Side-chain changes in a minibinder against a family 2 glycosyl transferase

The starting design is a 71-residue minibinder that lays its first and third helices against a mostly helical patch on a family 2 glycosyl transferase from Rhizobiaceae.

Target sequence: MISVLIEAGQDDEALAMTLAMLVPGAVEGVISDVTIIDRGMNEASRTVADAAGCRIRPSSEVYEALLRARSDWLMMIEPGARLLPGWIDRLASHLGYDGRPARFKRAQQVRASVLERFRQQRSALAFGLVVKKSAIAPRLEGAVGLRDVAKLVKPVTLDCAIVPAGRSPRPA

Starting binder: DREKREKRAYEFLYALAKVLIKIFKEKNDDKETAEKLEKLLNEAKELAEEYGFKTGIDFIQDLIYFILELR

Folding the sequences together gives this model.
Amino acid sequence: MISVLIEAGQDDEALAMTLAMLVPGAVEGVISDVTIIDRGMNEASRTVADAAGCRIRPSSEVYEALLRARSDWLMMIEPGARLLPGWIDRLASHLGYDGRPARFKRAQQVRASVLERFRQQRSALAFGLVVKKSAIAPRLEGAVGLRDVAKLVKPVTLDCAIVPAGRSPRPA
Amino acid sequence: DREKREKRAYEFLYALAKVLIKIFKEKNDDKETAEKLEKLLNEAKELAEEYGFKTGIDFIQDLIYFILELR
């Protein structure tokens, strides 16, 4: 099982997209809980998170959110990101057979502008992050953001695609 | 227990869809489309009652993606 953490701001549609995408993982019993870190959420994004029954924590509580996550496996994903079909089986296989930190691969069927691709490569969580908190627990105490966790590991790339969050989350 | 997980997932998607329809209505000032979306959500509820939560989940997830694709 895996606990999901998402830092959310003002883009309620981006958050809703990612939360809706995660639902089959909860149905299959892979996802144990979802925690939202409040990074300037507006009323609409709070309403989306509340509707989902997520735990919402202030950004000052990132370390506590990581510790209080129900599962030892953590997945950090940006609002607006979407895992492509087959992600549940691939993730479950990694959790069962491989203990290494991991990220998802960029989806080939998404055509982003050159600037968007450059920006996505610079974001520490653009392609997600999957890590055991017990493997990094002594170093978590200094985390002030989820991307600080990304600095602690060198993830392998799963054969499972992600469409990263874009500047415009609405499809064409 | 899978049935309990399906029920919770269904209830989450239903609540999320209701919120998104409300947000869509307010942002677009399009009461007629919002009413059609609410009718579709009620159909998902009827499908879940008749055919089970899995069917309702699948329908509502597709409906949410459709709502998020509307301009």

In the middle of the interface, binder F12, L13, L16 and L20 cover a nonpolar surface that includes target A16, A20, V23, V48 and A52, with binder Q61 and L68 joining from helix 3. Salt bridges flank this core, linking binder R2 to target E28 and binder K27 to target D12. All structures and changes in binding here are computed, not measured. Each mutant is made from the best design so far, called the reference, and compared with it.

1. Is predicted binding better after L20->R/Q61->L, or not? It is much worse. In the reference, binder L20 rests on target A16, while binder Q61 touches target P24 and hydrogen-bonds to the backbone of target A20. The mutant has no reliable placement. Arginine brings charge to a nonpolar spot and a leucine side chain cannot make the hydrogen bond, so either mutation could be responsible.

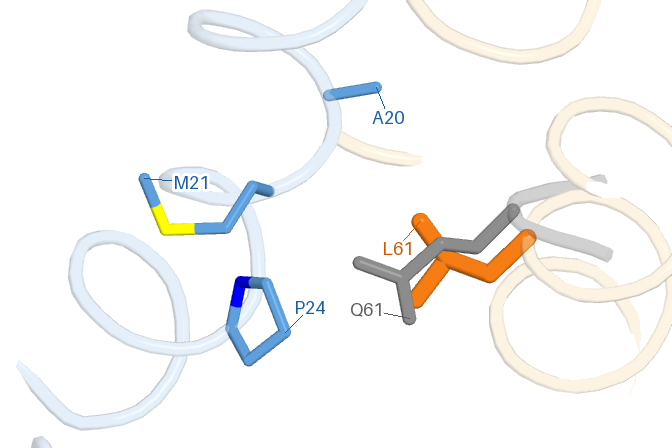
Binder Q61->L beside target A20, M21 and P24, with the old side chain gray, the new one orange and target residues blue. These views use one predicted model apiece and draw its polar contacts as dashes; some don't hold up in repeat predictions, and the text doesn't count them.

2. Is L13->V/V19->G likely to harm binding? Yes, it is predicted to be very harmful. Both mutations shorten side chains on helix 1. Valine at binder position 13 still reaches target V23 but loses A20, and glycine at 19 gives up target T47. Binder L16 picks up target A20, but that apparently cannot make up for the thinner packing.

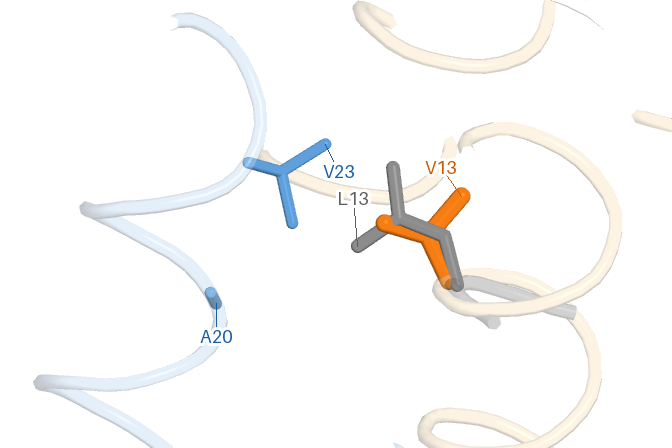
Binder L13->V with target A20 and V23.

3. Does A9->Y/K27->H disrupt association with the target? Yes, modelled association is severely disrupted. Binder A9 only grazes target V23 and V27, and binder K27 pairs with target D12. No dependable bound arrangement emerges for the mutant. A tyrosine ring may not fit where alanine sits, and the shorter, mostly neutral histidine is probably a poor partner for aspartate.

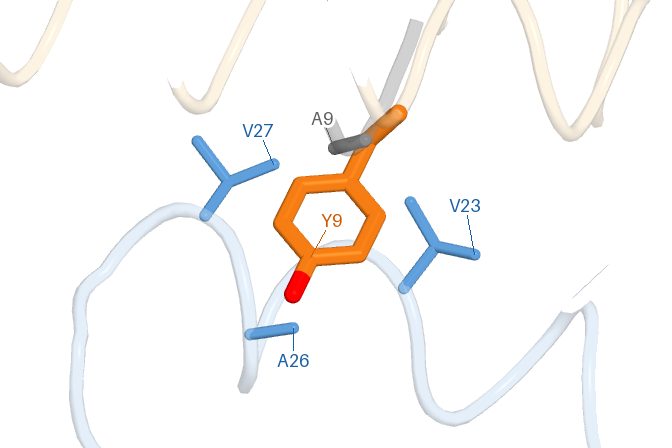
Binder A9->Y near target V23, A26 and V27.

4. Would ordering F12->V/V19->W give a better binder than the reference? No, a far worse one is expected. Binder F12 spans target L19, V23, A51 and A52, whereas valine reaches only A52. Tryptophan extends binder position 19 from target T47 onto A44 and V48. Other contacts shift too: binder K27 trades target D12 for E13, and binder L68 leaves target A16. Losing the phenyl ring may outweigh the added packing, or the bulky tryptophan may itself displace the helix.

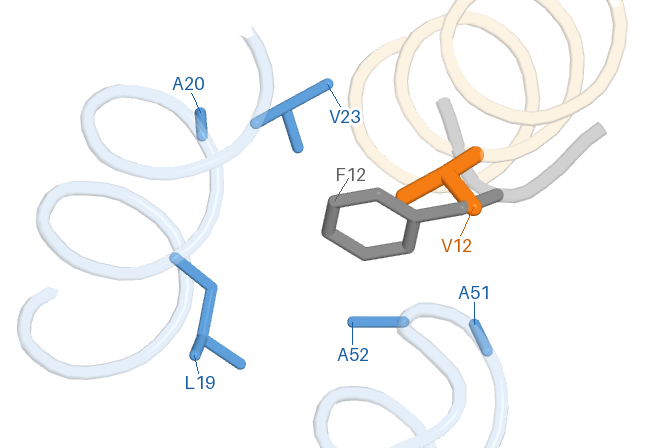
Binder F12->V among target L19, V23, A51 and A52.

5. Is the R5->K/L16->R mutant likely to gain or lose affinity? It is predicted to lose a great deal. Binder R5 lies against target V27 and G29 and hydrogen-bonds to the V27 backbone, while binder L16 covers target V48. The mutant cannot be placed with confidence. Burying a charge at position 16 seems the harsher change, though lysine may also miss the backbone bond.

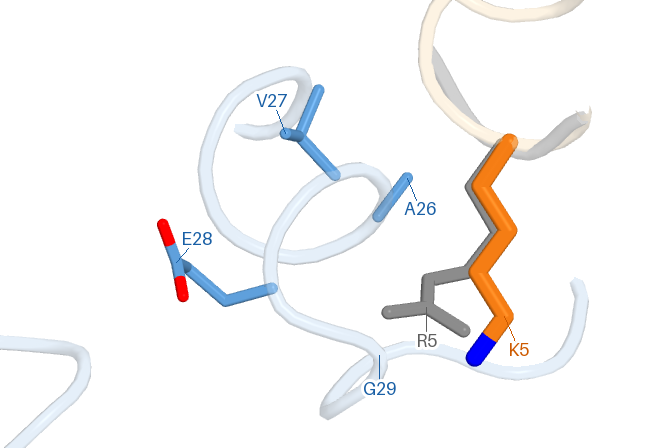
Binder R5->K, overlaid on the reference pose, with target V27, E28 and G29.

6. Is the K27->H/Y65->W mutant worse at binding than the reference? Yes, it is computed to be much worse. On helix 3, binder Y65 only brushes the target, while tryptophan settles against target M17, R82 and P171. However, binder H27 loses the salt bridge to target D12, and binder L68 slips off target A16. The extra aromatic surface seems not to repay those losses.

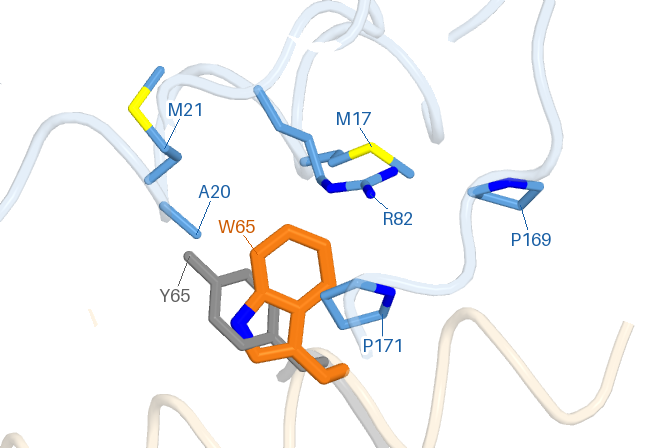
Binder Y65->W beside target M17, R82 and P171.

7. Is predicted binding better after K27->R, or not? Better, yes. Both lysine and arginine at this end of helix 1 form a salt bridge with target D12, so the contacts alone do not explain the gain. Arginine's longer reach and flat, forked tip may meet the carboxylate more favorably. This mutant becomes the reference.

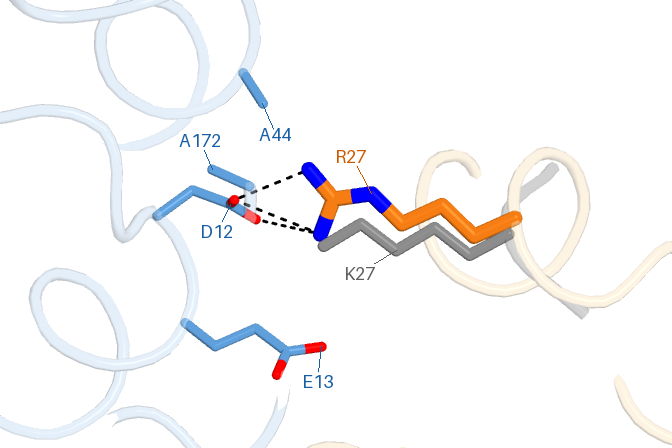
Binder K27->R with target D12, E13 and A44.

8. Is R5->L/R71->E likely to harm binding? Yes, the predicted harm is large. Leucine at binder position 5 still touches target V27 but loses the backbone hydrogen bond and the contact with target G29. At the binder's C-terminus, R71 forms a salt bridge with target E13, which glutamate hardly contacts and may repel. Weakening polar links at both ends of the interface plausibly accounts for the drop.

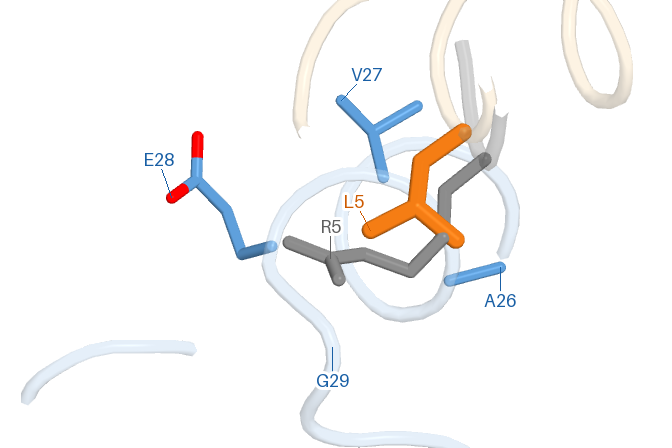
Binder R5->L next to target V27, E28 and G29.

9. Does I57->A/R71->N disrupt association with the target? Yes, the prediction is strong disruption, with no trustworthy bound position. Binder I57, on helix 3, only skims target V23 and V27, so any cost of trimming it may lie in the binder's own packing. Asparagine cannot keep binder R71's salt bridge to target E13. The contacts leave open which mutation matters more.

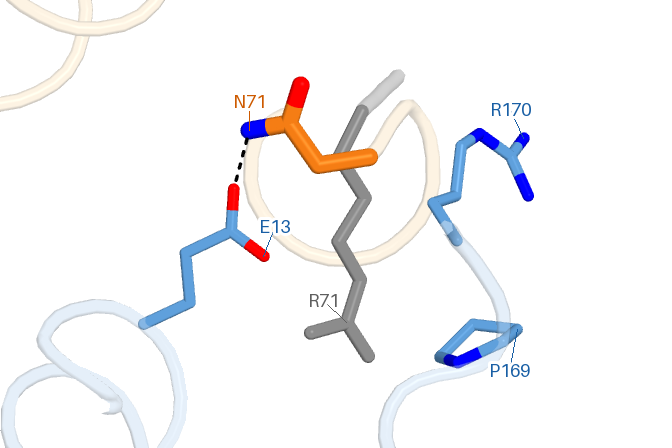
Binder R71->N near target E13, P169 and R170.

10. Would ordering R5->Y/I64->K give a better binder? No, it is expected to be far worse, and where it would sit is uncertain. Binder I64 lies on target A20, where a lysine would probably bury its charge without a partner. Tyrosine may also fail to reproduce the hydrogen bond from binder R5 to the backbone of target V27.

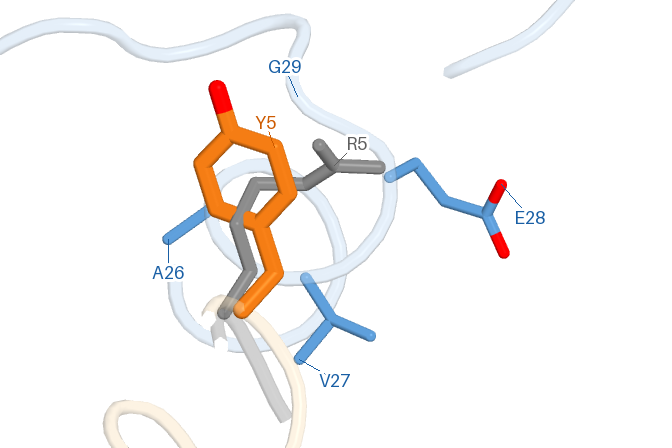
Binder R5->Y with target V27, E28 and G29.

11. Is the L20->F/I23->R mutant likely to gain or lose affinity? A large loss is predicted. In the reference, binder L20 and I23 meet target A16 and A44, respectively, but the mutant finds no convincing fit. These small alanines let helix 1 come close, perhaps too close for a rigid ring or a long charged side chain.

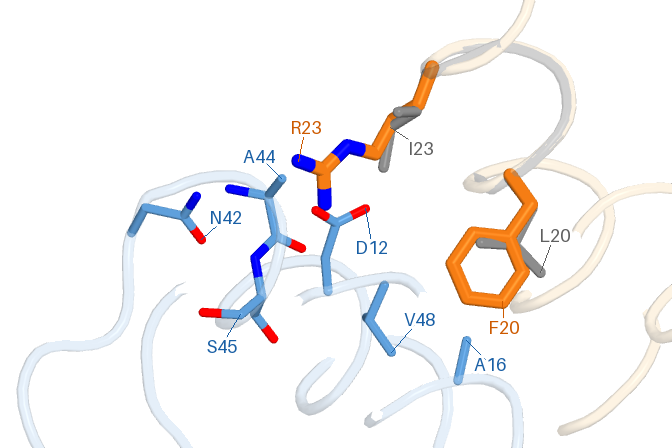
Binder L20->F/I23->R, overlaid on the reference pose, with target D12, A16, A44 and V48.

12. Is the L68->R mutant worse at binding than the reference? Yes, its computed binding is far worse. Binder L68, near the end of helix 3, starts out nestled against target E13, A16 and M17. With arginine, no reliable complex emerges despite the nearby glutamate. This single mutation suggests that the site needs nonpolar packing more than another possible charge pair.

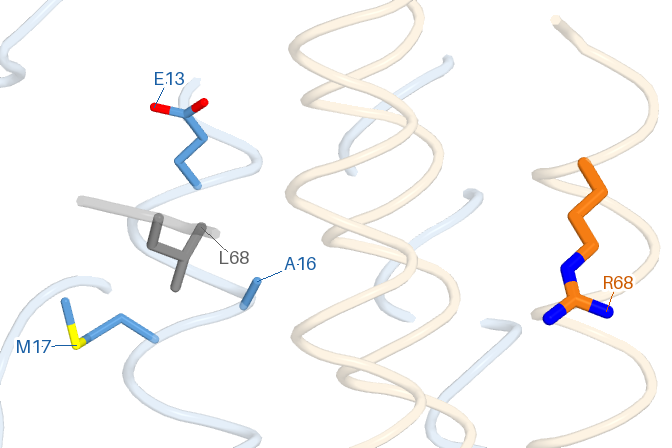
Binder L68->R, overlaid on the reference pose, with target E13, A16 and M17.

13. Is predicted binding better after A9->Y/L13->R, or not? It is much worse, and the mutant's placement is unresolved. Arginine replaces a binder leucine that covers target A20 and V23, neither of which can offset a charge. Tyrosine at binder position 9 may again crowd target V23 and V27, although it comes with a second mutation here too and cannot be blamed alone.

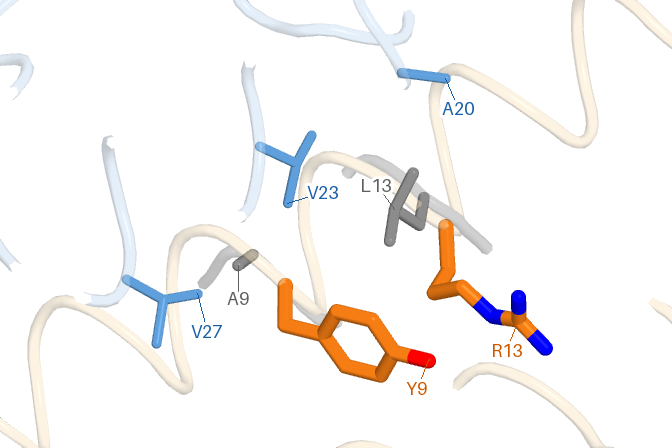
Binder A9->Y/L13->R, overlaid on the reference pose, with target A20, V23 and V27.

14. Is I23->L/R71->S likely to harm binding? No, it is predicted to help. Leucine at binder position 23 keeps the nonpolar contact with target A44. Serine at 71 replaces the salt bridge to target E13 with a hydrogen bond, so a positive charge there appears dispensable. The gain could come from either mutation, and both join R27 in the new reference.

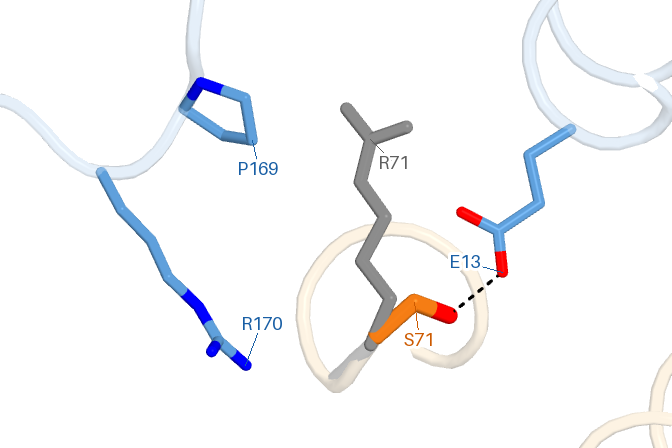
Binder R71->S beside target E13, P169 and R170.

15. Does A9->G/L13->M disrupt association with the target? No, modelled association improves. Binder G9 stays at the fringe of target V23 and V27, and binder M13 keeps leucine's contacts with target A20 and V23. Around them, binder E6 gains target V27, binder L16 gains target A20, and binder F12 exchanges target L19 and V23 for G53. Binder Y65 loses target M17. A smaller residue beside a flexible one may let helix 1 settle more comfortably, though neither mutation is tested alone. Both are kept.

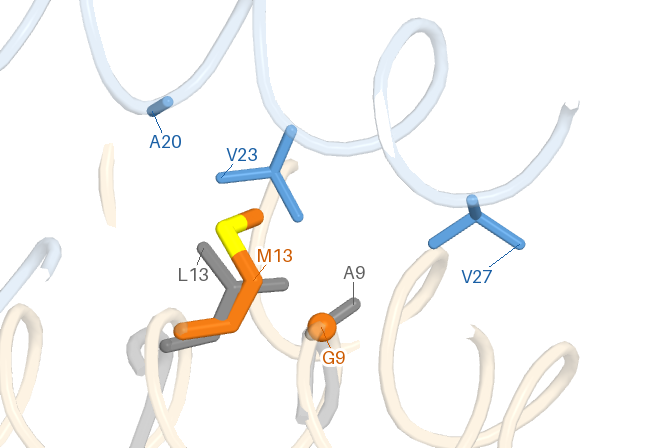
Binder A9->G/L13->M with target A20, V23 and V27.

The best design overall carries A9->G/L13->M/I23->L/K27->R/R71->S. It is predicted to bind far better than the start, with a confidently modelled interface in which binder R27 pairs with both target D12 and E13.

Final binder: DREKREKRGYEFMYALAKVLIKLFKERNDDKETAEKLEKLLNEAKELAEEYGFKTGIDFIQDLIYFILELS

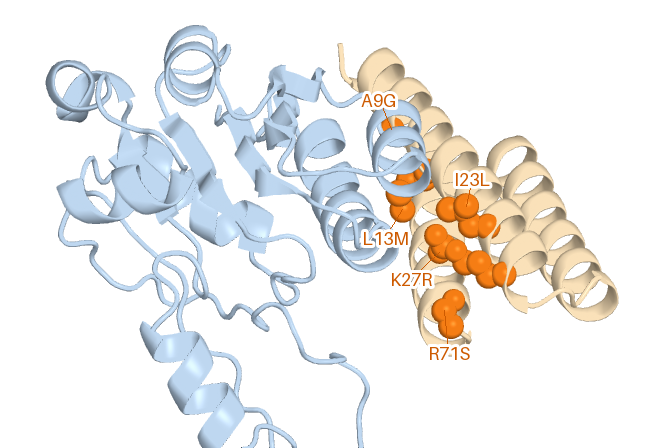
The final complex, with the target pale blue, the binder pale orange and side chains that differ from the start shown as orange spheres.

Against this target, the predictions favor a close-fitting nonpolar core with polar anchors at its edges. On binder helix 1, that means phenylalanine at 12, methionine or leucine at 13, aliphatic side chains at 16, 19, 20 and 23, and a small residue at 9. Helix 3 adds nonpolar I64 and L68, along with Q61 to hydrogen-bond to the target backbone. At the edges, the favored design keeps binder R2 against target E28 and binder R5 at the backbone of target V27, uses arginine at 27 for target D12 and E13, and accommodates serine at 71.

The predictions argue against putting charge in the core, shortening side chains that span several target residues, and giving up polar anchors for extra aromatic bulk. The evidence is most direct for choosing arginine at binder position 27 and avoiding it at 68, since the other preferences rest on paired mutations or on modelled contacts alone.